Designing a minibinder against a DUF6879 protein

A tryptophan sits in a loop of our target, a DUF6879 domain-containing protein from Actinomycetota, and the first two helices of a 72-residue minibinder gather around its broad ring.

The target sequence: MRDSYTPDDPDWRDWREGRRFDPAERYREWFDLITETIARGVQVRRARIVSEPVTDYIRFEYDVTAGLNIAAGEQVRWLPRRTAADLLVPGSDFWIFDESVVVFNHFDGPGNWIGQDRRDDEELAKRHASAFEAIWTRATPHESYRLA

The starting binder: SAEARRARFERLEARVDRLDREYRQRVFHALNGRGPGAVGSTDRAARLAFMDAYLDIYERAVDRFEREQRAR

Computed backbone of the complex, before any changes:
């Protein structure tokens, strides 16, 4: 939901300095988690909400998505923020688990992660699920999305 | 159980709150959790296995960076 995250991440630093790497190797634990999850029949969907023209950080995310998230079995879609101005998008990054749990990821002003917040709240989860599905329906699959 | 998973999450959240900021972002790197996202299945056992495996990764990352913070 931000156009930039984690300014001091060493993989982001390496990438913007022209160094390339295999993202599945750098994010091995996540890759293996998702691969095993998909093999069990669980769907993992991720929406990337971006402002166009995209930042260099979003170019980095785009560049690693195929070799990490998609290769592990996530479904990834992209939504230009400008095309969704009519949607009520939650203000914080979130994940919906078990249809009744919402996990928020909190970031400071520069985009550093400061923690997670788990909410076992069915009404909150339903509101976030409705927002997510509206985002998802409008978003473009990664394979069809061209950086602008 | 759901209660046990919730309690494990809450303990990890509290441990992260005690890490210095440089170590928090390294924990987050292991989680790759930038949303919004949705995890879903019609198979309850598969959903629970995901959550348990996620918590294992989270805890290993927190364990590691607590040790690194103490050692500096």
């Amino acid at each position: 939901m931000r156009d930039s995250y984690t300014p001091d991440d060493p993989d982001w630093r390496d990438w913007r300095e022209g160094r390339r790497f295999d993202p599945a190797e750098r994010y091995r634990e996540w890759f293996d988690l998702i691969t095993e999850t998909i093999a069990r029949g669980v769907q993992v969907r991720r929406a990337r909400i971006v402002s166009e023209p995209v930042t260099d950080y979003i170019r980095f995310e785009y560049d690693v998505t195929a070799g990490l998230n998609i290769a592990a079995g996530e479904q990834v879609r992209w939504l230009p923020r400008r095309t969704a101005a009519d949607l009520l998008v939650p203000g914080s990054d979130f994940w919906i688990f078990d249809e009744s749990v919402v996990v928020f990821n909190h970031f400071d002003g520069p985009g550093n992660w400061i923690g997670q917040d788990r909410r076992d709240d069915e009404e909150l989860a339903k509101r976030h699920a409705s927002a997510f599905e509206a985002i998802w329906t409008r978003a473009t699959p990664h394979e069809s999305y061209r950086l602008a | 159980s759901a209660e046990a998973r919730r309690a494990r999450f809450e303990r990890l959240e509290a441990r992260v709150d005690r890490l210095d900021r440089e170590y928090r972002q390294r924990v987050f790197h292991a989680l790759n959790g930038r949303g919004p996202g949705a995890v879903g299945s019609t198979d309850r056992a598969a959903r629970l296995a995901f959550m348990d495996a996620y918590l294992d990764i989270y805890e290993r990352a927190v364990d590691r960076f607590e040790r690194e913070q103490r050692a500096r």

That tryptophan is W113. Beyond it, the binder runs through a loop into a short strand, residues 36 to 40, which pairs with the target's strands. A third binder helix then lies against the target helix carrying W30 and L33.

Each trial makes substitutions in the template, meaning the best design so far. All structures and binding outcomes here are computed predictions, not measurements.

Should F28L go into an affinity-maturation round? No; it is predicted to undermine binding badly. In the binder's second helix, F28 rests against target T6, F107 and W113. Leucine still reaches the aromatic residues but loses T6, which suggests that this spot needs the breadth of a flat ring.

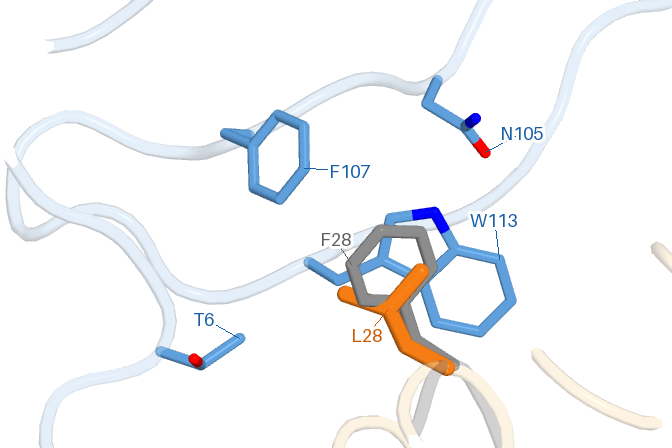
F28L beside target T6, F107 and W113, with the old side chain gray, the new one orange and target residues blue. Dashes in these pictures mark polar contacts in a single prediction; the description keeps to bonds found in a majority of the models.

If we introduce R34H, G37P and A38I, should we expect improvement? No, expect a steep decline. Histidine in the binder's loop gives up arginine's salt bridge to target E61. In the strand, P37 and I38 lose the backbone hydrogen bonds to target F94, I96 and R45, and the binder shifts position. Disrupted strand pairing is a plausible cause, though no substitution can be singled out.

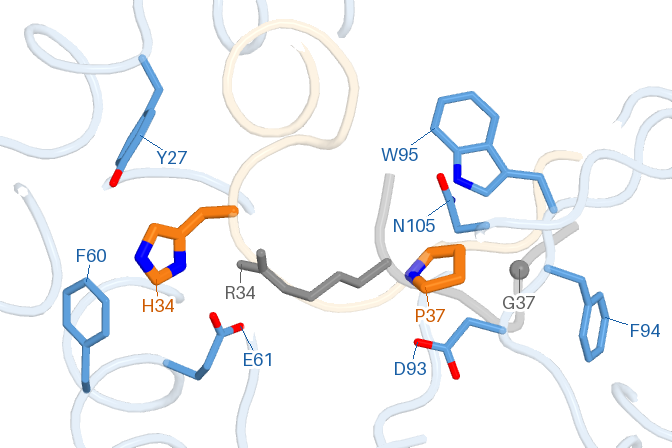
R34H and G37P near target Y27, F60, E61 and W95, with the old binder overlaid on the new pose.

What does A38Q do to affinity? Nothing meaningful; predicted affinity holds steady, and the template keeps alanine. Glutamine preserves the backbone pairing with target R45 and the contact with F132. It adds a hydrogen bond to R45, which may only repay the cost of taking a polar group out of water.

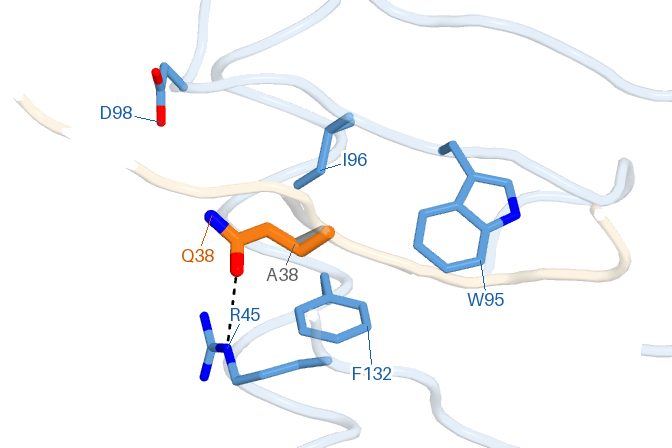
A38Q beside target R45, I96 and F132.

If we make L31Y, do we lose affinity? Yes, modeled affinity falls sharply. L31, at the end of the binder's second helix, leans on target W113. Tyrosine instead hydrogen bonds to target Q116, while binder R24 loses its hold on target I114. The new polar bond appears a poor trade for hydrophobic contact with the tryptophan.

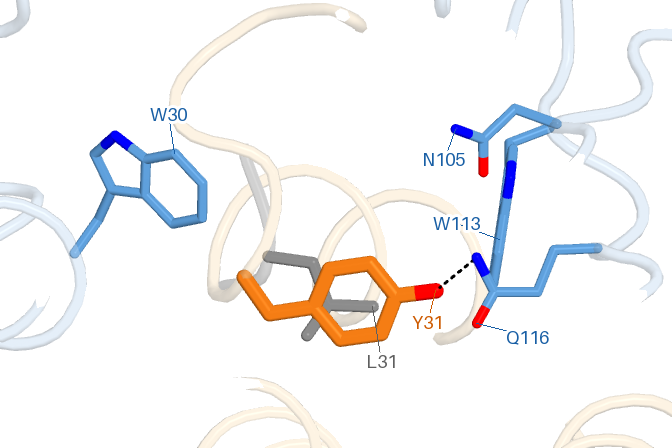
L31Y among target W30, W113 and Q116.

Do G33S, G37P and A38I together favor binding or disfavor it? They strongly disfavor it, by prediction. Binder G33 makes backbone hydrogen bonds to target W95 and N105, and serine loses them. P37 meets target R46 and W95 but no longer pairs with F94 and I96, although I38 stays paired with target R45. The added side-chain contact seems unable to offset the lost backbone bonds. The starting design remains the template.

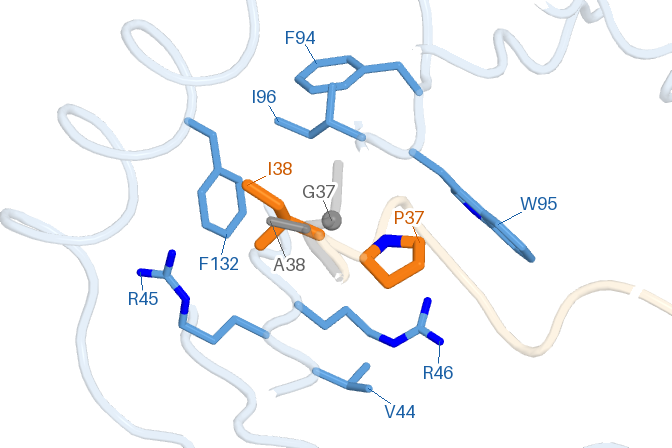
A38I and G37P near target R45, R46, W95 and F132.

Should H29K, P36L and G37P go forward? Yes; they are predicted to boost binding, and they join the template. K29, in the second helix, turns a hydrogen bond with target D11 into a salt bridge. L36 keeps the pairing with target A47 and nestles among M1, D93, F94 and F132. This time P37 retains a backbone bond to target I96, so proline can be accommodated here. The charge pair or the leucine's fit could explain the gain, but neither is tested alone.

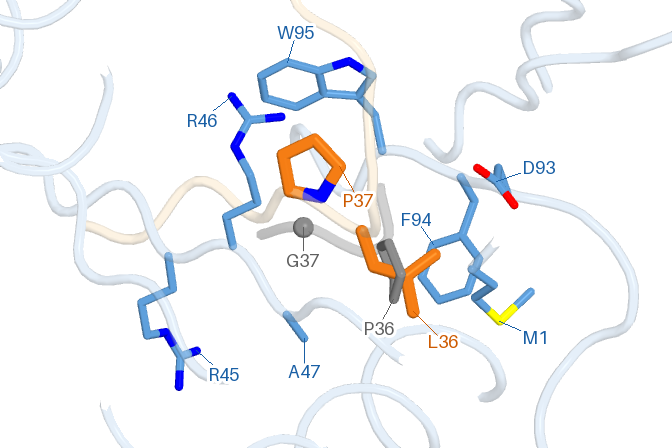
P36L and G37P beside target M1, A47, F94 and W95.

If we introduce A53G, should the binder improve? Yes, improvement is expected, and the template takes it. This third-helix position only grazes target L33, before and after. Nearby, binder A49 gains contact with target R40, and binder I57 with target W30. Removing the methyl group may let the helices settle together, despite glycine's usual cost to helix stability.

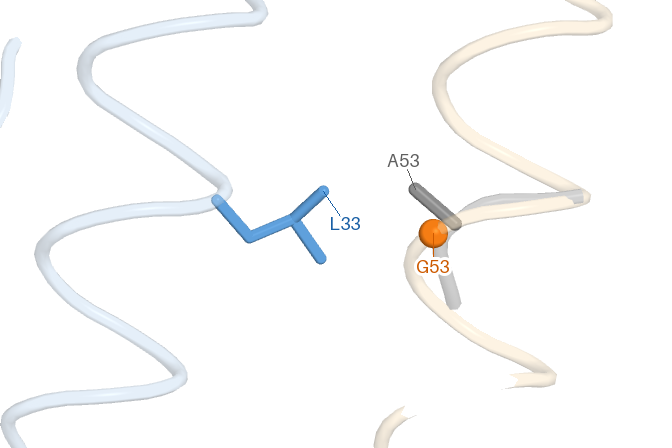
A53G opposite target L33.

What do P37I, A38K and I57Y do to affinity? Predicted affinity hardly moves, so the template stands. I37 restores the backbone NH that proline lacks and pairs with target F94. K38 forms a salt bridge with target E133 but sits near the positive R45, while binder Y57 touches the same helix residues as isoleucine did. Binder E13 also loses contacts, so gains and losses may cancel.

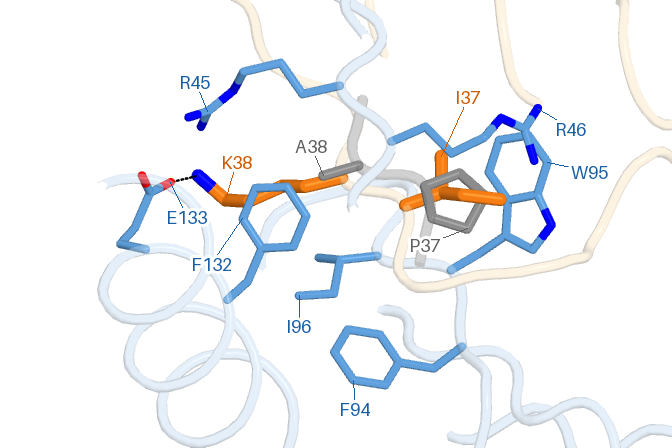
A38K and P37I near target R45, F94, W95 and E133.

If we make P37V, do we lose affinity? No, computed affinity is kept, though without a gain the template retains proline. Valine touches target R46 and W95 just as proline does, and recovers the backbone bond to F94. Lost contacts elsewhere, including binder I57 with target W30, may offset that bond.

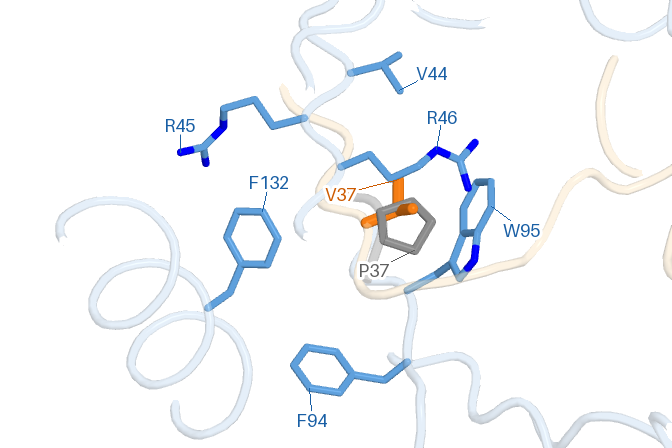
P37V beside target R46, F94 and W95.

Do R5E, R34F and Y58P favor binding or disfavor it? The prediction is heavily against them. E5, in the first helix, gains a salt bridge to target R118, but the binder shifts. F34 abandons target E61 for the hydrophobic patch around F94 and F132, which L36 occupies in the template. P58 makes no lasting contact and may distort the third helix. Either of these last two could be costly.

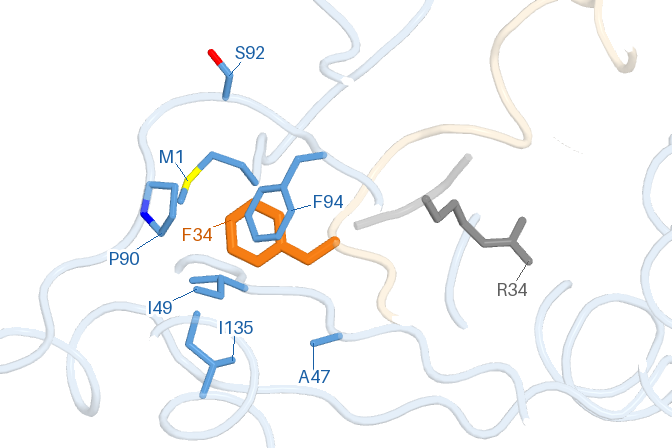
R34F near target M1, I49, F94 and I135, with the old binder overlaid on the new pose.

Do R5Q, A38P and F50V belong in a maturation round? No; they are predicted to weaken binding greatly. Binder position 5 stays peripheral, but P38, with no backbone NH, loses the pairing with target R45. In the third helix, the smaller V50 keeps target T37 and F97 but loses L33 and W95. The binder shifts, plausibly because both strand pairing and hydrophobic packing suffer.

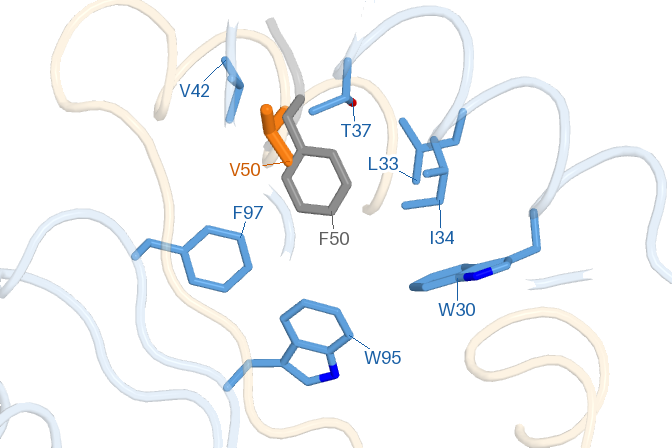
F50V among target L33, T37, W95 and F97.

Should we expect A2I to improve the binder? No, expect no meaningful change, and the template stays put. Near the binder's N terminus, alanine only brushes target R118 and D120. Isoleucine finds no stable partner, so its extra hydrophobic surface apparently goes unused.

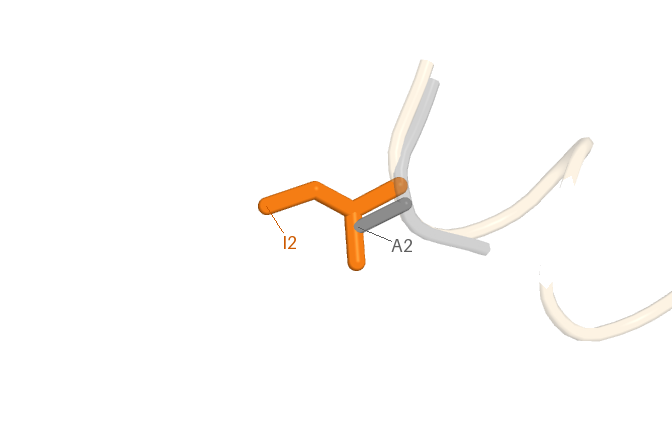
A2I, with no target residue close enough to draw.

What does L31A do to affinity? It lowers the predicted affinity, so leucine stays. Alanine loses the contact with target W113 and merely skims W30 and W95. With tyrosine also faring poorly, this position seems to need a hydrophobic side chain of about leucine's size and shape.

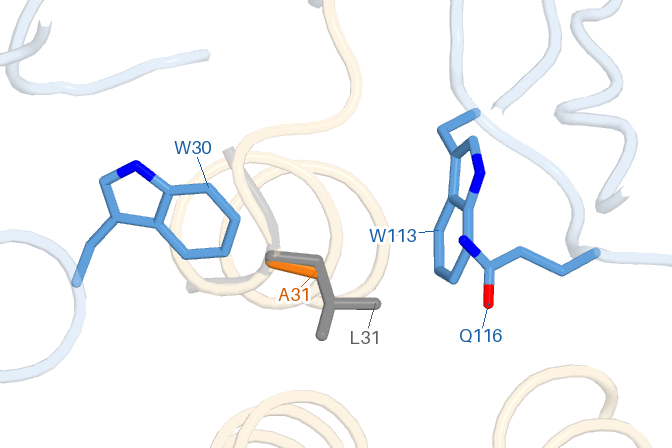
L31A near target W30, W113 and Q116.

Does G35A cost us affinity? Yes, modeled affinity falls, and glycine stays. In the binder's loop, G35 makes a backbone hydrogen bond to target Y5. Alanine bonds to target D93 instead and presses against R46 and R48, while binder L31 loses target W113. Even a methyl group may reshape this loop enough to disturb the preceding helix.

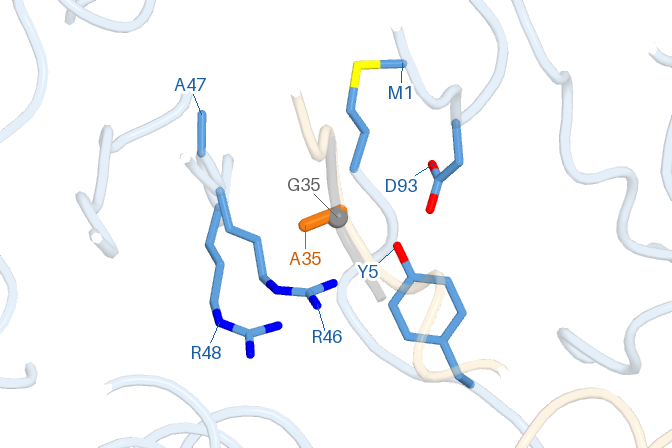
G35A among target Y5, R46, R48 and D93.

Do Q25N, N32Q and P37G favor binding or disfavor it? They are predicted to favor it, and they enter the template. N25, in the second helix, adds a hydrogen bond to target N112. Q32, in the loop, gives up hydrogen bonds to target W30 and N69 but gains contact with Y27. G37 pairs with both F94 and I96 of the target again. A better fit along this stretch is a reasonable inference, but the credit belongs to the set.

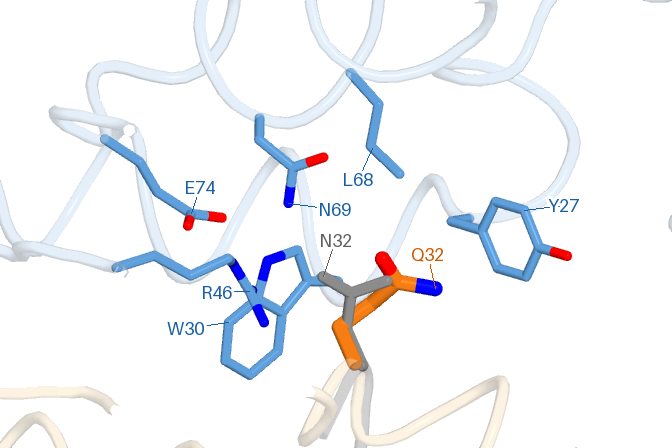
N32Q beside target Y27, W30, R46 and N69.

Should G37M go forward? It is optional; predicted binding is essentially unaffected, and the template keeps glycine. Methionine preserves the backbone pairing and adds contact with target W30, V44 and W95. Those contacts bring no evident benefit, suggesting that this position has room for a side chain but little need of one.

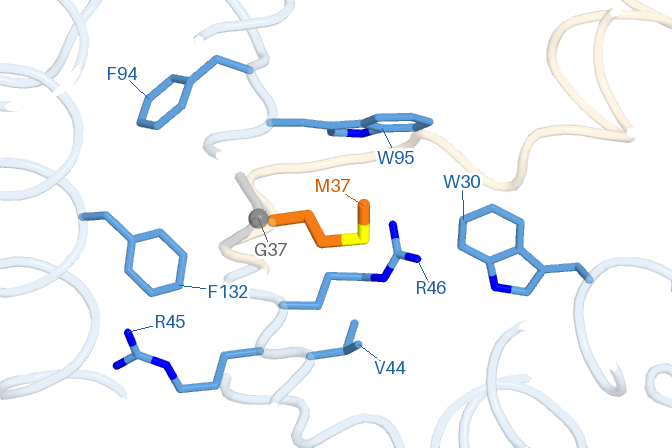
G37M near target W30, V44, F94 and W95.

If we introduce R24M, R47Y and M51I, should we expect improvement? No, expect about the same binding, leaving the template unchanged. M24, in the second helix, settles against target W113 and I114. In the third, Y47 exchanges salt bridges with target D98 and E99 for contact with F97 and D98, while I51 still touches target F97. New packing may balance the lost charge pairs.

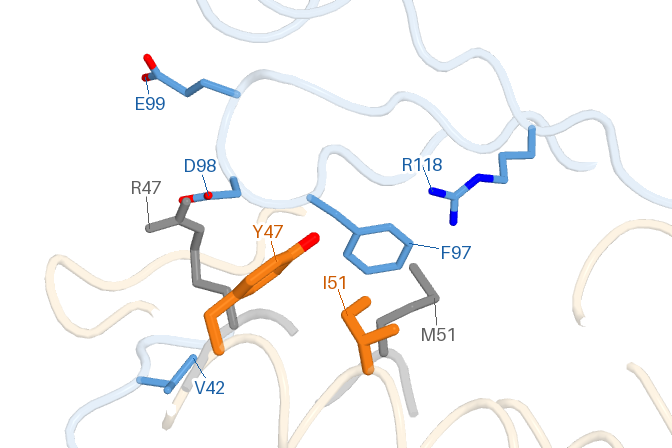
R47Y and M51I beside target F97, D98 and E99.

The best design overall carries Q25N, H29K, N32Q, P36L and A53G, with position 37 back at its original glycine. It is predicted to bind far better than the starting design, and its interface is modeled with confidence.

The final binder: SAEARRARFERLEARVDRLDREYRNRVFKALQGRGLGAVGSTDRAARLAFMDGYLDIYERAVDRFEREQRAR

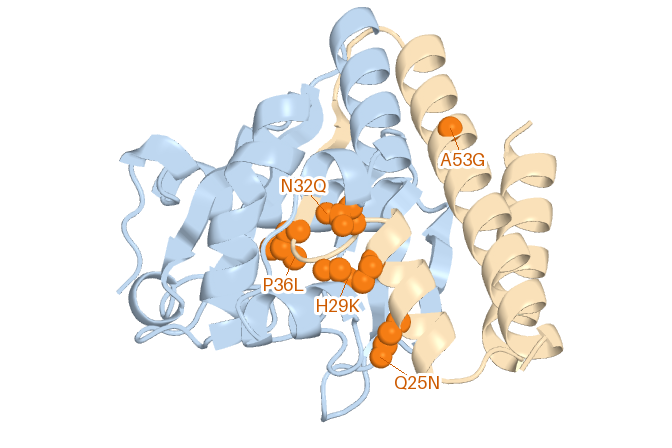
The whole final complex, with the target pale blue, the binder pale orange and side chains that differ from the start as orange spheres.

The predictions favor a binder whose strand, residues 36 to 40, keeps its backbone paired with target Q43, R45, A47, F94 and I96. Side chains have some freedom there: binder position 37 accepts glycine, valine, methionine and, in some settings, proline, while 38 accepts alanine or glutamine. In the binder's loop, glycine is preferred to alanine at 35. G33 and the arginine at 34, facing target E61, also look worth keeping, though they are changed only in combinations.

Around that strand, the predictions favor well-fitted hydrophobic side chains: an aromatic ring at binder position 28 and leucine at 31 against target W113, and probably a large ring at 50 against target L33 and F97. Glycine is favored at binder position 53, while N25, K29, Q32 and L36 are supported only as members of their sets. The changes to avoid are those that shrink binder F28, pull L31 away from target W113, crowd the loop or break the strand's backbone pairing.